A minibinder against a Deinococcus MerR family regulator

The target was a MerR family transcriptional regulator from Deinococcus.

Target sequence: MDYSIDDVTRITGFSKHTLRYYERAGLLDPVDRNPSGHRRYTEMDIGRLTFLGKLRTTGMGIQDMRLYIELLRQGDHTRVDRLMMLENHHQQVLQQIAALQDALKAIEYKIDLYRKTSN

Starting binder: DVRAERQAMLDAWVPHWRKQRKMLKAIRDRIRAASGGKVFSDEDAAEMEADAEENFRSQLSWLRSVLGLGESD

This is the structural model for those sequences.
Amino acid sequence: MDYSIDDVTRITGFSKHTLRYYERAGLLDPVDRNPSGHRRYTEMDIGRLTFLGKLRTTGMGIQDMRLYIELLRQGDHTRVDRLMMLENHHQQVLQQIAALQDALKAIEYKIDLYRKTSN
Amino acid sequence: DVRAERQAMLDAWVPHWRKQRKMLKAIRDRIRAASGGKVFSDEDAAEMEADAEENFRSQLSWLRSVLGLGESD
């Protein structure tokens, strides 16, 4: 199944500018074009973009994402390296969650305080 | 007590980040050697270091802000 750039923006939430940037940065394989010259994306492209978006929004740098994609392109023998990258990123995300949970405690304290004093 | 806990979270993050950077550099260098420099050239390595520094500063700033520790002196 082929997807247009408009389909991809709708599915993934990426802007067209970001999609073109990811293509230039080497995060996507060169994108095929239909006879009218329009970009055509595959289901694999959608899956890759969706995952890369999650890595990016949780703080992975573009060049580390390039490394992950290059390891993926090299095939199954790099599976351990890819696992190590994701395990380390997982720990980074856990630190972000812990920091947000700490901030949430402060908000909850204020809410509780206001509920008690509004009576 | 709460400030100490928040500082401990930050203190644990920095060495974890540095360990991650060493691991990623080792993986990148292995790929570069295997490709004869065709993948992850010297220019790519410089870009990766610049990107890592920017990301470190951004994430450190974010953590300090969320934890209420402010900017370092």

All structures and changes in binding described here were predicted, not measured.

The binder with alanine 45 to valine and glycine 70 to serine was predicted to outbind the starting design, and it became the incumbent. Neither position, in the second helix and the tail respectively, touched the target steadily before or after, so the contacts did not explain the gain.

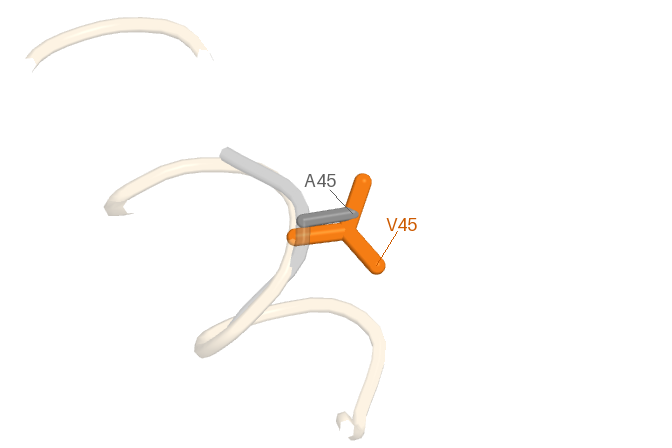
Alanine 45 to valine, with old side chains gray, new ones orange and target residues blue, though none is near enough to appear here. Here and below, any dashes link polar atoms that lie close in one sampled model; the description keeps to bonds found in a majority of the models.

With arginine 6 to alanine and isoleucine 27 to methionine, both in the first helix, predicted binding stayed about where it was. Ala6 gave up a salt bridge to target Asp102, while Met27 traded target Leu71 for Met85. Either both swaps were tolerated or they offset each other.

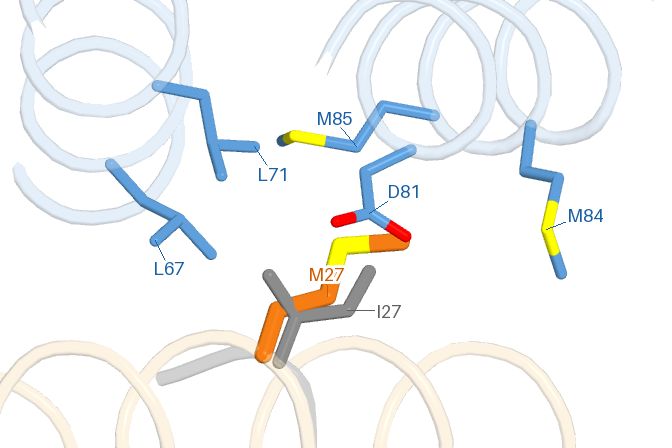
Isoleucine 27 to methionine, with target Leu67, Leu71, Asp81, Met84 and Met85.

Compared with the incumbent, the binder carrying lysine 19 to alanine and lysine 22 to alanine showed essentially no change in computed affinity. These first-helix positions had no lasting target contact in either form, so their charges appeared dispensable.

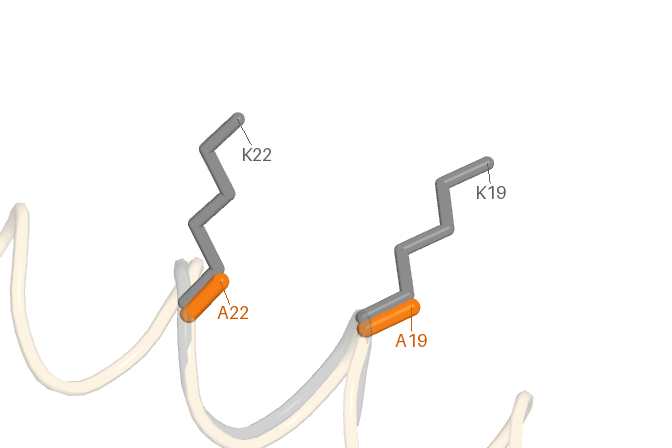
Lysine 19 to alanine and lysine 22 to alanine, with no target residue nearby.

With arginine 6 to leucine and glutamine 59 to leucine installed, the design was predicted to be a far inferior binder. Leu6 only grazed target Asp102. Leu59, in the second helix, lay against target Gln92 and Gln96 but could not keep glutamine's hydrogen bond to the backbone of target Gly59. Since losing Arg6 had been tolerated earlier, that bond was the likelier cause.

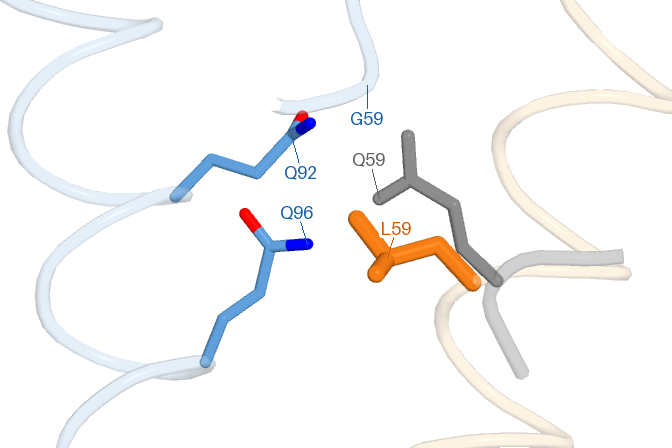
Glutamine 59 to leucine, with target Gly59, Gln92 and Gln96.

Introducing arginine 6 to tyrosine, glutamine 20 to tyrosine and arginine 28 to methionine lowered predicted binding. Tyr6 replaced the salt bridge to target Asp102 with a hydrogen bond, Tyr20 added contact with target Met85, and Met28 settled against target Leu67. However, binder Met9 left target Ala98 and Ala99, and binder Ile27 left target Leu67, suggesting that the new packing displaced the old.

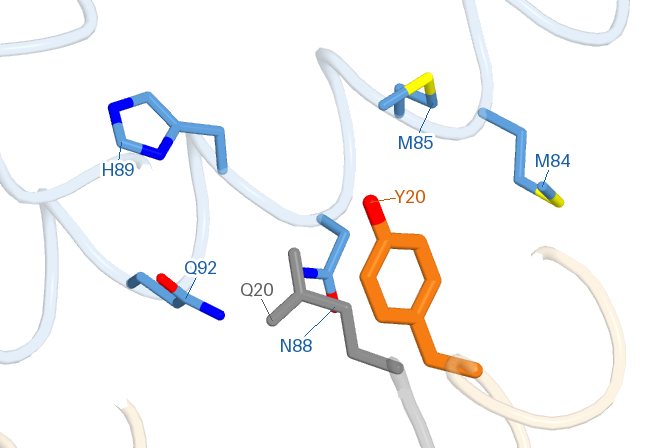
Glutamine 20 to tyrosine, with target Met84, Met85, Asn88, His89 and Gln92.

The binder with aspartate 44 to glutamate and leucine 67 to isoleucine roughly matched the incumbent in predicted binding. Both second-helix swaps conserved their chemistry: Glu44 still paired with target Arg66, and Ile67 still covered target Ala99, although it no longer reached Asp102.

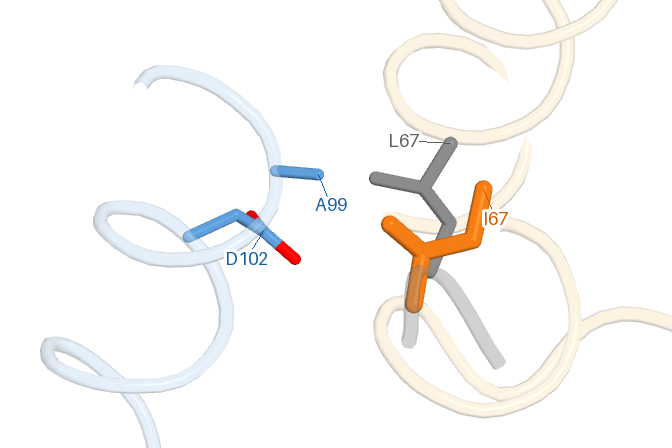
Leucine 67 to isoleucine, with target Ala99 and Asp102.

For tryptophan 13 to threonine, methionine 48 to asparagine and tryptophan 62 to threonine, modelled binding got worse. Trp13 had engaged target Gln92 and Gln95, and Trp62 had covered target Gln96 and Leu100. The small threonines lost nearly all of this, which probably outweighed a new hydrogen bond from Asn48 to target Asp64.

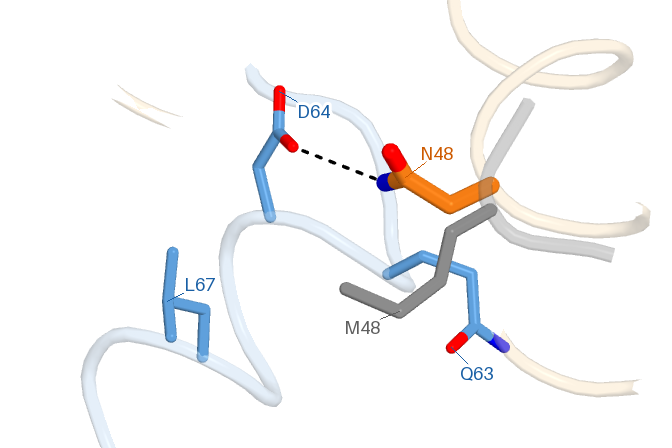
Methionine 48 to asparagine, with target Gln63, Asp64 and Leu67.

The variant carrying arginine 21 to leucine and glutamate 47 to glutamine showed a loss of predicted affinity. Leucine could not maintain the salt bridge from the first helix to target Asp64, a plausible cause. Position 47 had only brushed target Gln63 and Arg66, though losing its charge near the arginine may have contributed.

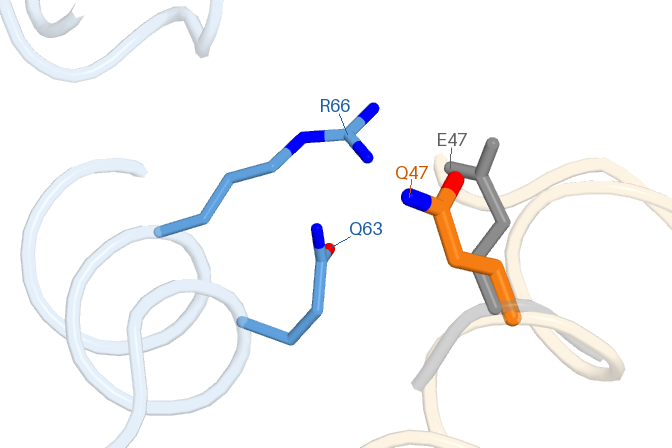
Glutamate 47 to glutamine, with target Gln63 and Arg66.

With arginine 6 to lysine, phenylalanine 40 to tryptophan and glutamate 47 to glutamine, the design was computed to be an inferior binder. Lys6 kept the salt bridge to target Asp102 but not the packing. Trp40, in the loop between the helices, retained target Leu67 and Glu70, and Gln47 leaned on target Gln63. These modest shifts singled out no cause, although both variants with Gln47 had fallen behind.

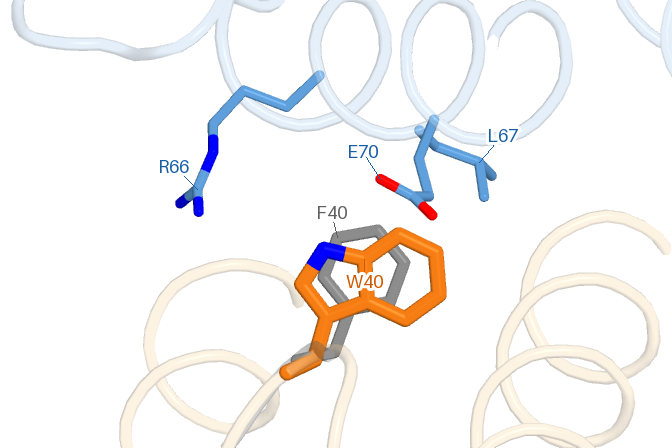
Phenylalanine 40 to tryptophan, with target Arg66, Leu67 and Glu70.

Introducing glutamate 47 to serine and valine 66 to aspartate sharply lowered predicted binding, and the binder could no longer be placed reliably on the target. Val66 had rested on target Ala99 and Leu100. Burying a carboxylate against such nonpolar residues is costly, which made Asp66 the stronger suspect.

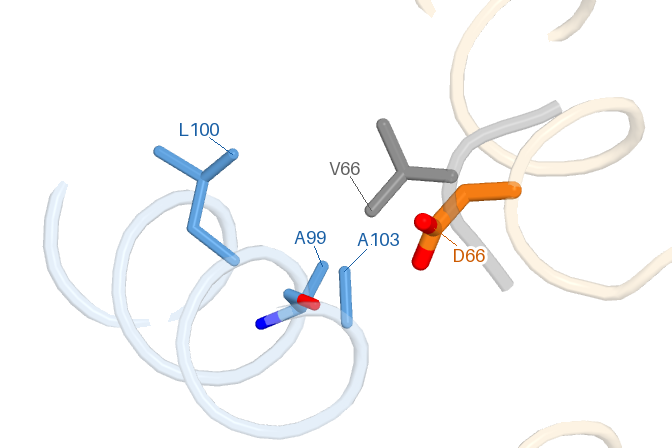
Valine 66 to aspartate, laid onto the incumbent's pose, with target Ala99, Leu100 and Ala103.

The binder with valine 14 to isoleucine and histidine 16 to arginine was predicted to outbind the incumbent and replaced it. Position 14 remained out of contact, and Arg16 merely skimmed target Gln95 where histidine had touched Gln91. The benefit may have been indirect: binder Gln20 gained hydrogen bonds to target Gln92 and the Asn88 backbone, and binder Trp13 packed against Gln92.

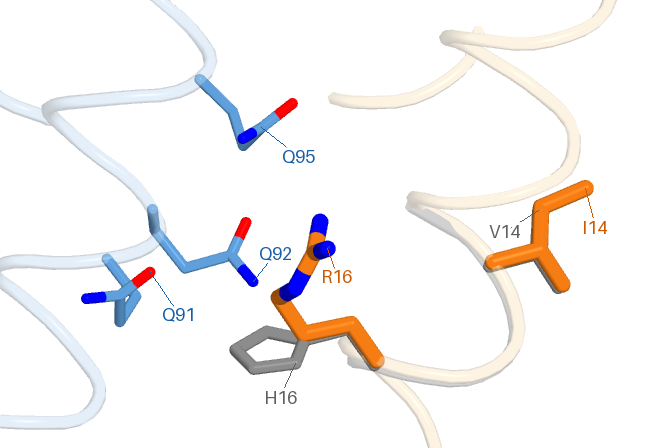
Histidine 16 to arginine and valine 14 to isoleucine, with target Gln91, Gln92 and Gln95.

When it came to leucine 24 to glycine and isoleucine 27 to leucine, predicted binding got worse. Gly24 lost leucine's contact with target Met85, while Leu27 shifted from target Leu71 to Met85. Methionine had made the same shift without evident harm, pointing toward the glycine, which removes hydrophobic surface and tends to destabilize helices.

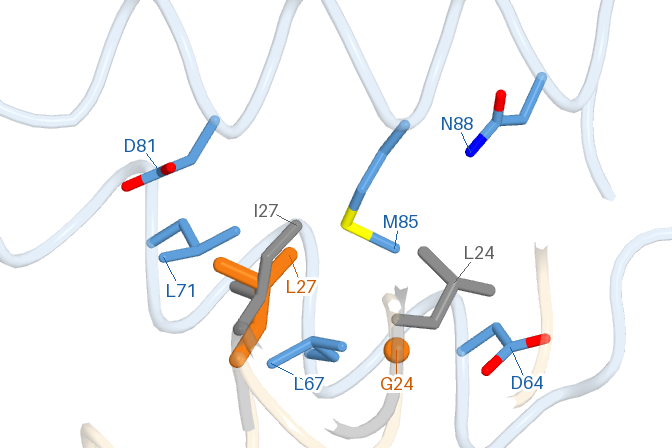
Isoleucine 27 to leucine and leucine 24 to glycine, with target Asp64, Leu67, Leu71, Asp81, Met85 and Asn88.

Against the incumbent, the binder carrying proline 15 to alanine and lysine 25 to arginine showed little change in computed affinity. Neither first-helix position engaged the target, and neighboring contacts were reshuffled without apparent net benefit.

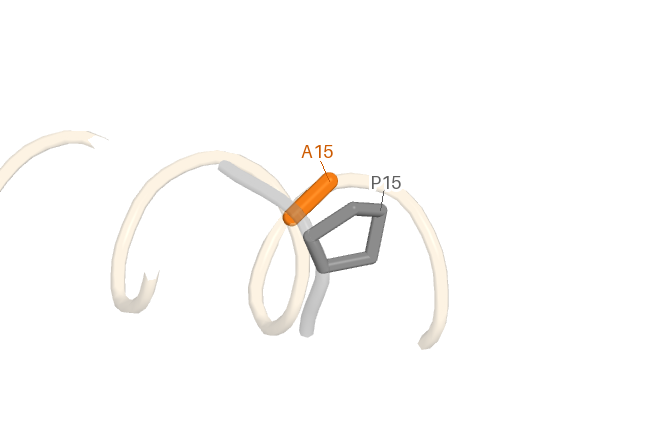
Proline 15 to alanine, with no target residue nearby.

With phenylalanine 40 to leucine and aspartate 44 to glutamine installed, the design was a weaker predicted binder. The phenyl ring had spanned target Arg66, Leu67 and Glu70, whereas leucine scarcely reached Leu67. Neutral Gln44 lost the salt bridge to target Arg66. Binder Glu47 took over that pairing, apparently without making up for the losses.

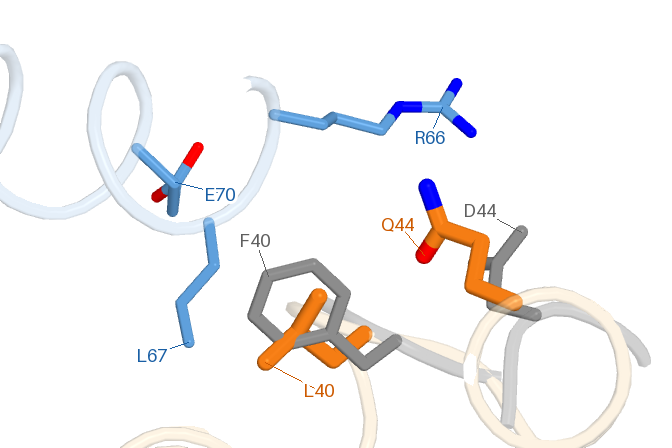
Phenylalanine 40 to leucine and aspartate 44 to glutamine, with target Arg66, Leu67 and Glu70.

Introducing isoleucine 27 to tyrosine, arginine 30 to histidine and aspartate 44 to glutamate greatly lowered modelled binding. Tyr27 hydrogen-bonded to target Asp81 but lost Leu71, and the shorter, largely neutral His30 abandoned the salt bridge to Asp81. Glu44 kept its pairing with target Arg66 and had been tolerated before, so the damage probably arose around Asp81.

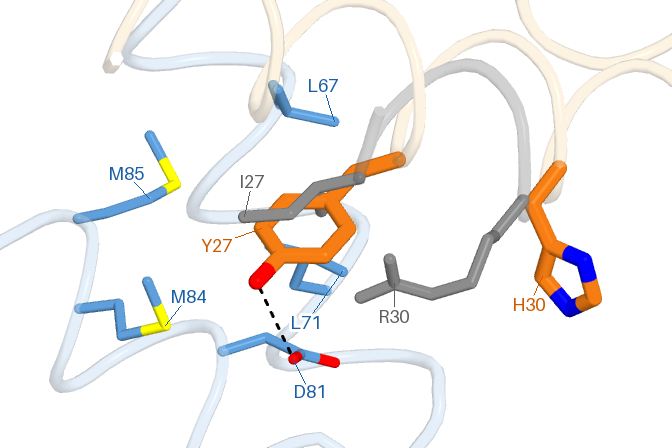
Isoleucine 27 to tyrosine and arginine 30 to histidine, with target Leu67, Leu71, Asp81, Met84 and Met85.

The binder with methionine 48 to arginine and asparagine 55 to histidine was predicted to fall far short of the incumbent. Like their second-helix predecessors, Arg48 lay against target Gln63 and His55 hydrogen-bonded to the backbone of target Gly59. The contacts therefore left the drop unexplained.

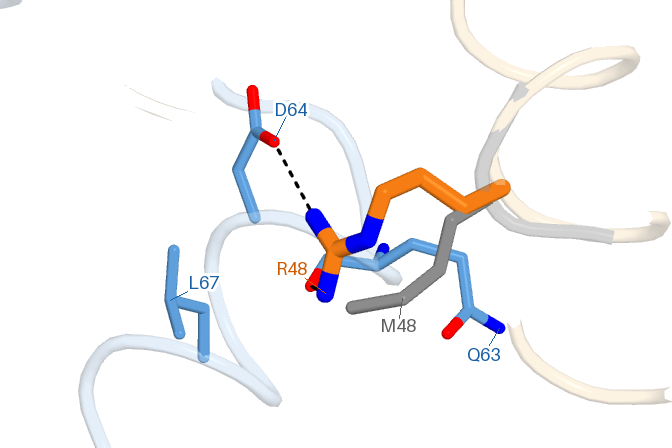
Methionine 48 to arginine, with target Gln63, Asp64 and Leu67.

With lysine 19 to alanine and lysine 25 to arginine, predicted binding stayed about level. Both positions again remained clear of the target, and the incumbent stood.

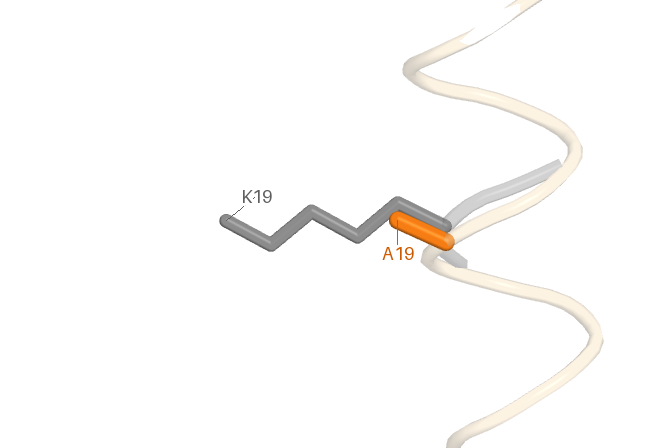
Lysine 19 to alanine, with no target residue nearby.

Compared with the incumbent, the binder carrying proline 15 to alanine, arginine 16 to histidine and lysine 19 to alanine showed a gain in predicted affinity and took its place. The restored histidine nestled among target Asn88, Gln91, Gln92 and Gln95 and hydrogen-bonded to the Asn88 backbone, a far closer fit than arginine's. Neither alanine touched the target. Because an earlier gain had accompanied the opposite swap at position 16, histidine's value may have depended on its neighbors, perhaps on removal of the helix-distorting proline.

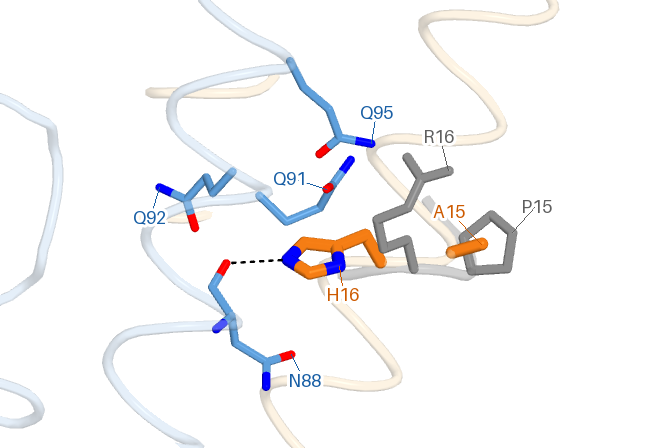
Arginine 16 to histidine and proline 15 to alanine, with target Asn88, Gln91, Gln92 and Gln95.

This variant was the best overall, with a confidently modelled interface and far better predicted binding than the start. It differed from the start by Ile14, Ala15, Ala19, Val45 and Ser70, none in steady contact with the target.

Final binder: DVRAERQAMLDAWIAHWRAQRKMLKAIRDRIRAASGGKVFSDEDVAEMEADAEENFRSQLSWLRSVLGLSESD

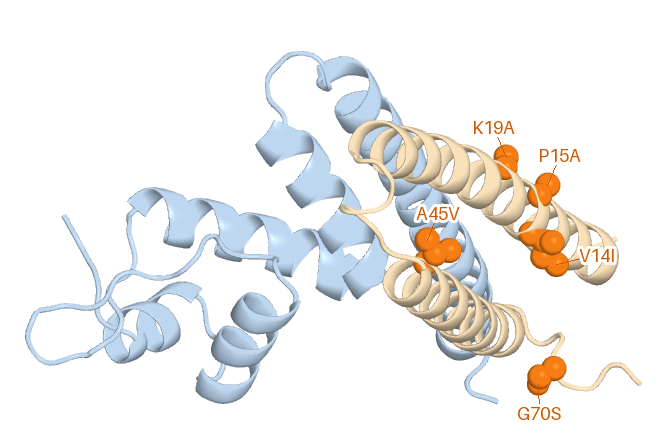
The final complex, with the target pale blue, the binder pale orange and side chains that differ from the start as orange spheres.

Although swaps were never tested singly, the predictions favored keeping the original interface chemistry and refining its surroundings. Hydrophobic binder residues appeared to carry much of the fit: Leu24 and Ile27 against target Leu67, Leu71 and Met85, an aromatic Phe40 over target Leu67 and Glu70, and Met9, Trp62 and Val66 along target Ala98 to Leu100. Trp13 and His16 suited the glutamine-rich stretch around target Gln95. The favored polar pairings joined binder Arg21 to target Asp64, binder Arg30 to target Asp81, an acid at binder position 44 to target Arg66, and binder Gln59 to the backbone of target Gly59.

The predictions argued against a charge at binder position 66, glycine at 24, tyrosine at 27 combined with loss of Arg30, shrinking the aromatic residues, neutralizing Glu47, or placing arginine at 48 together with histidine at 55.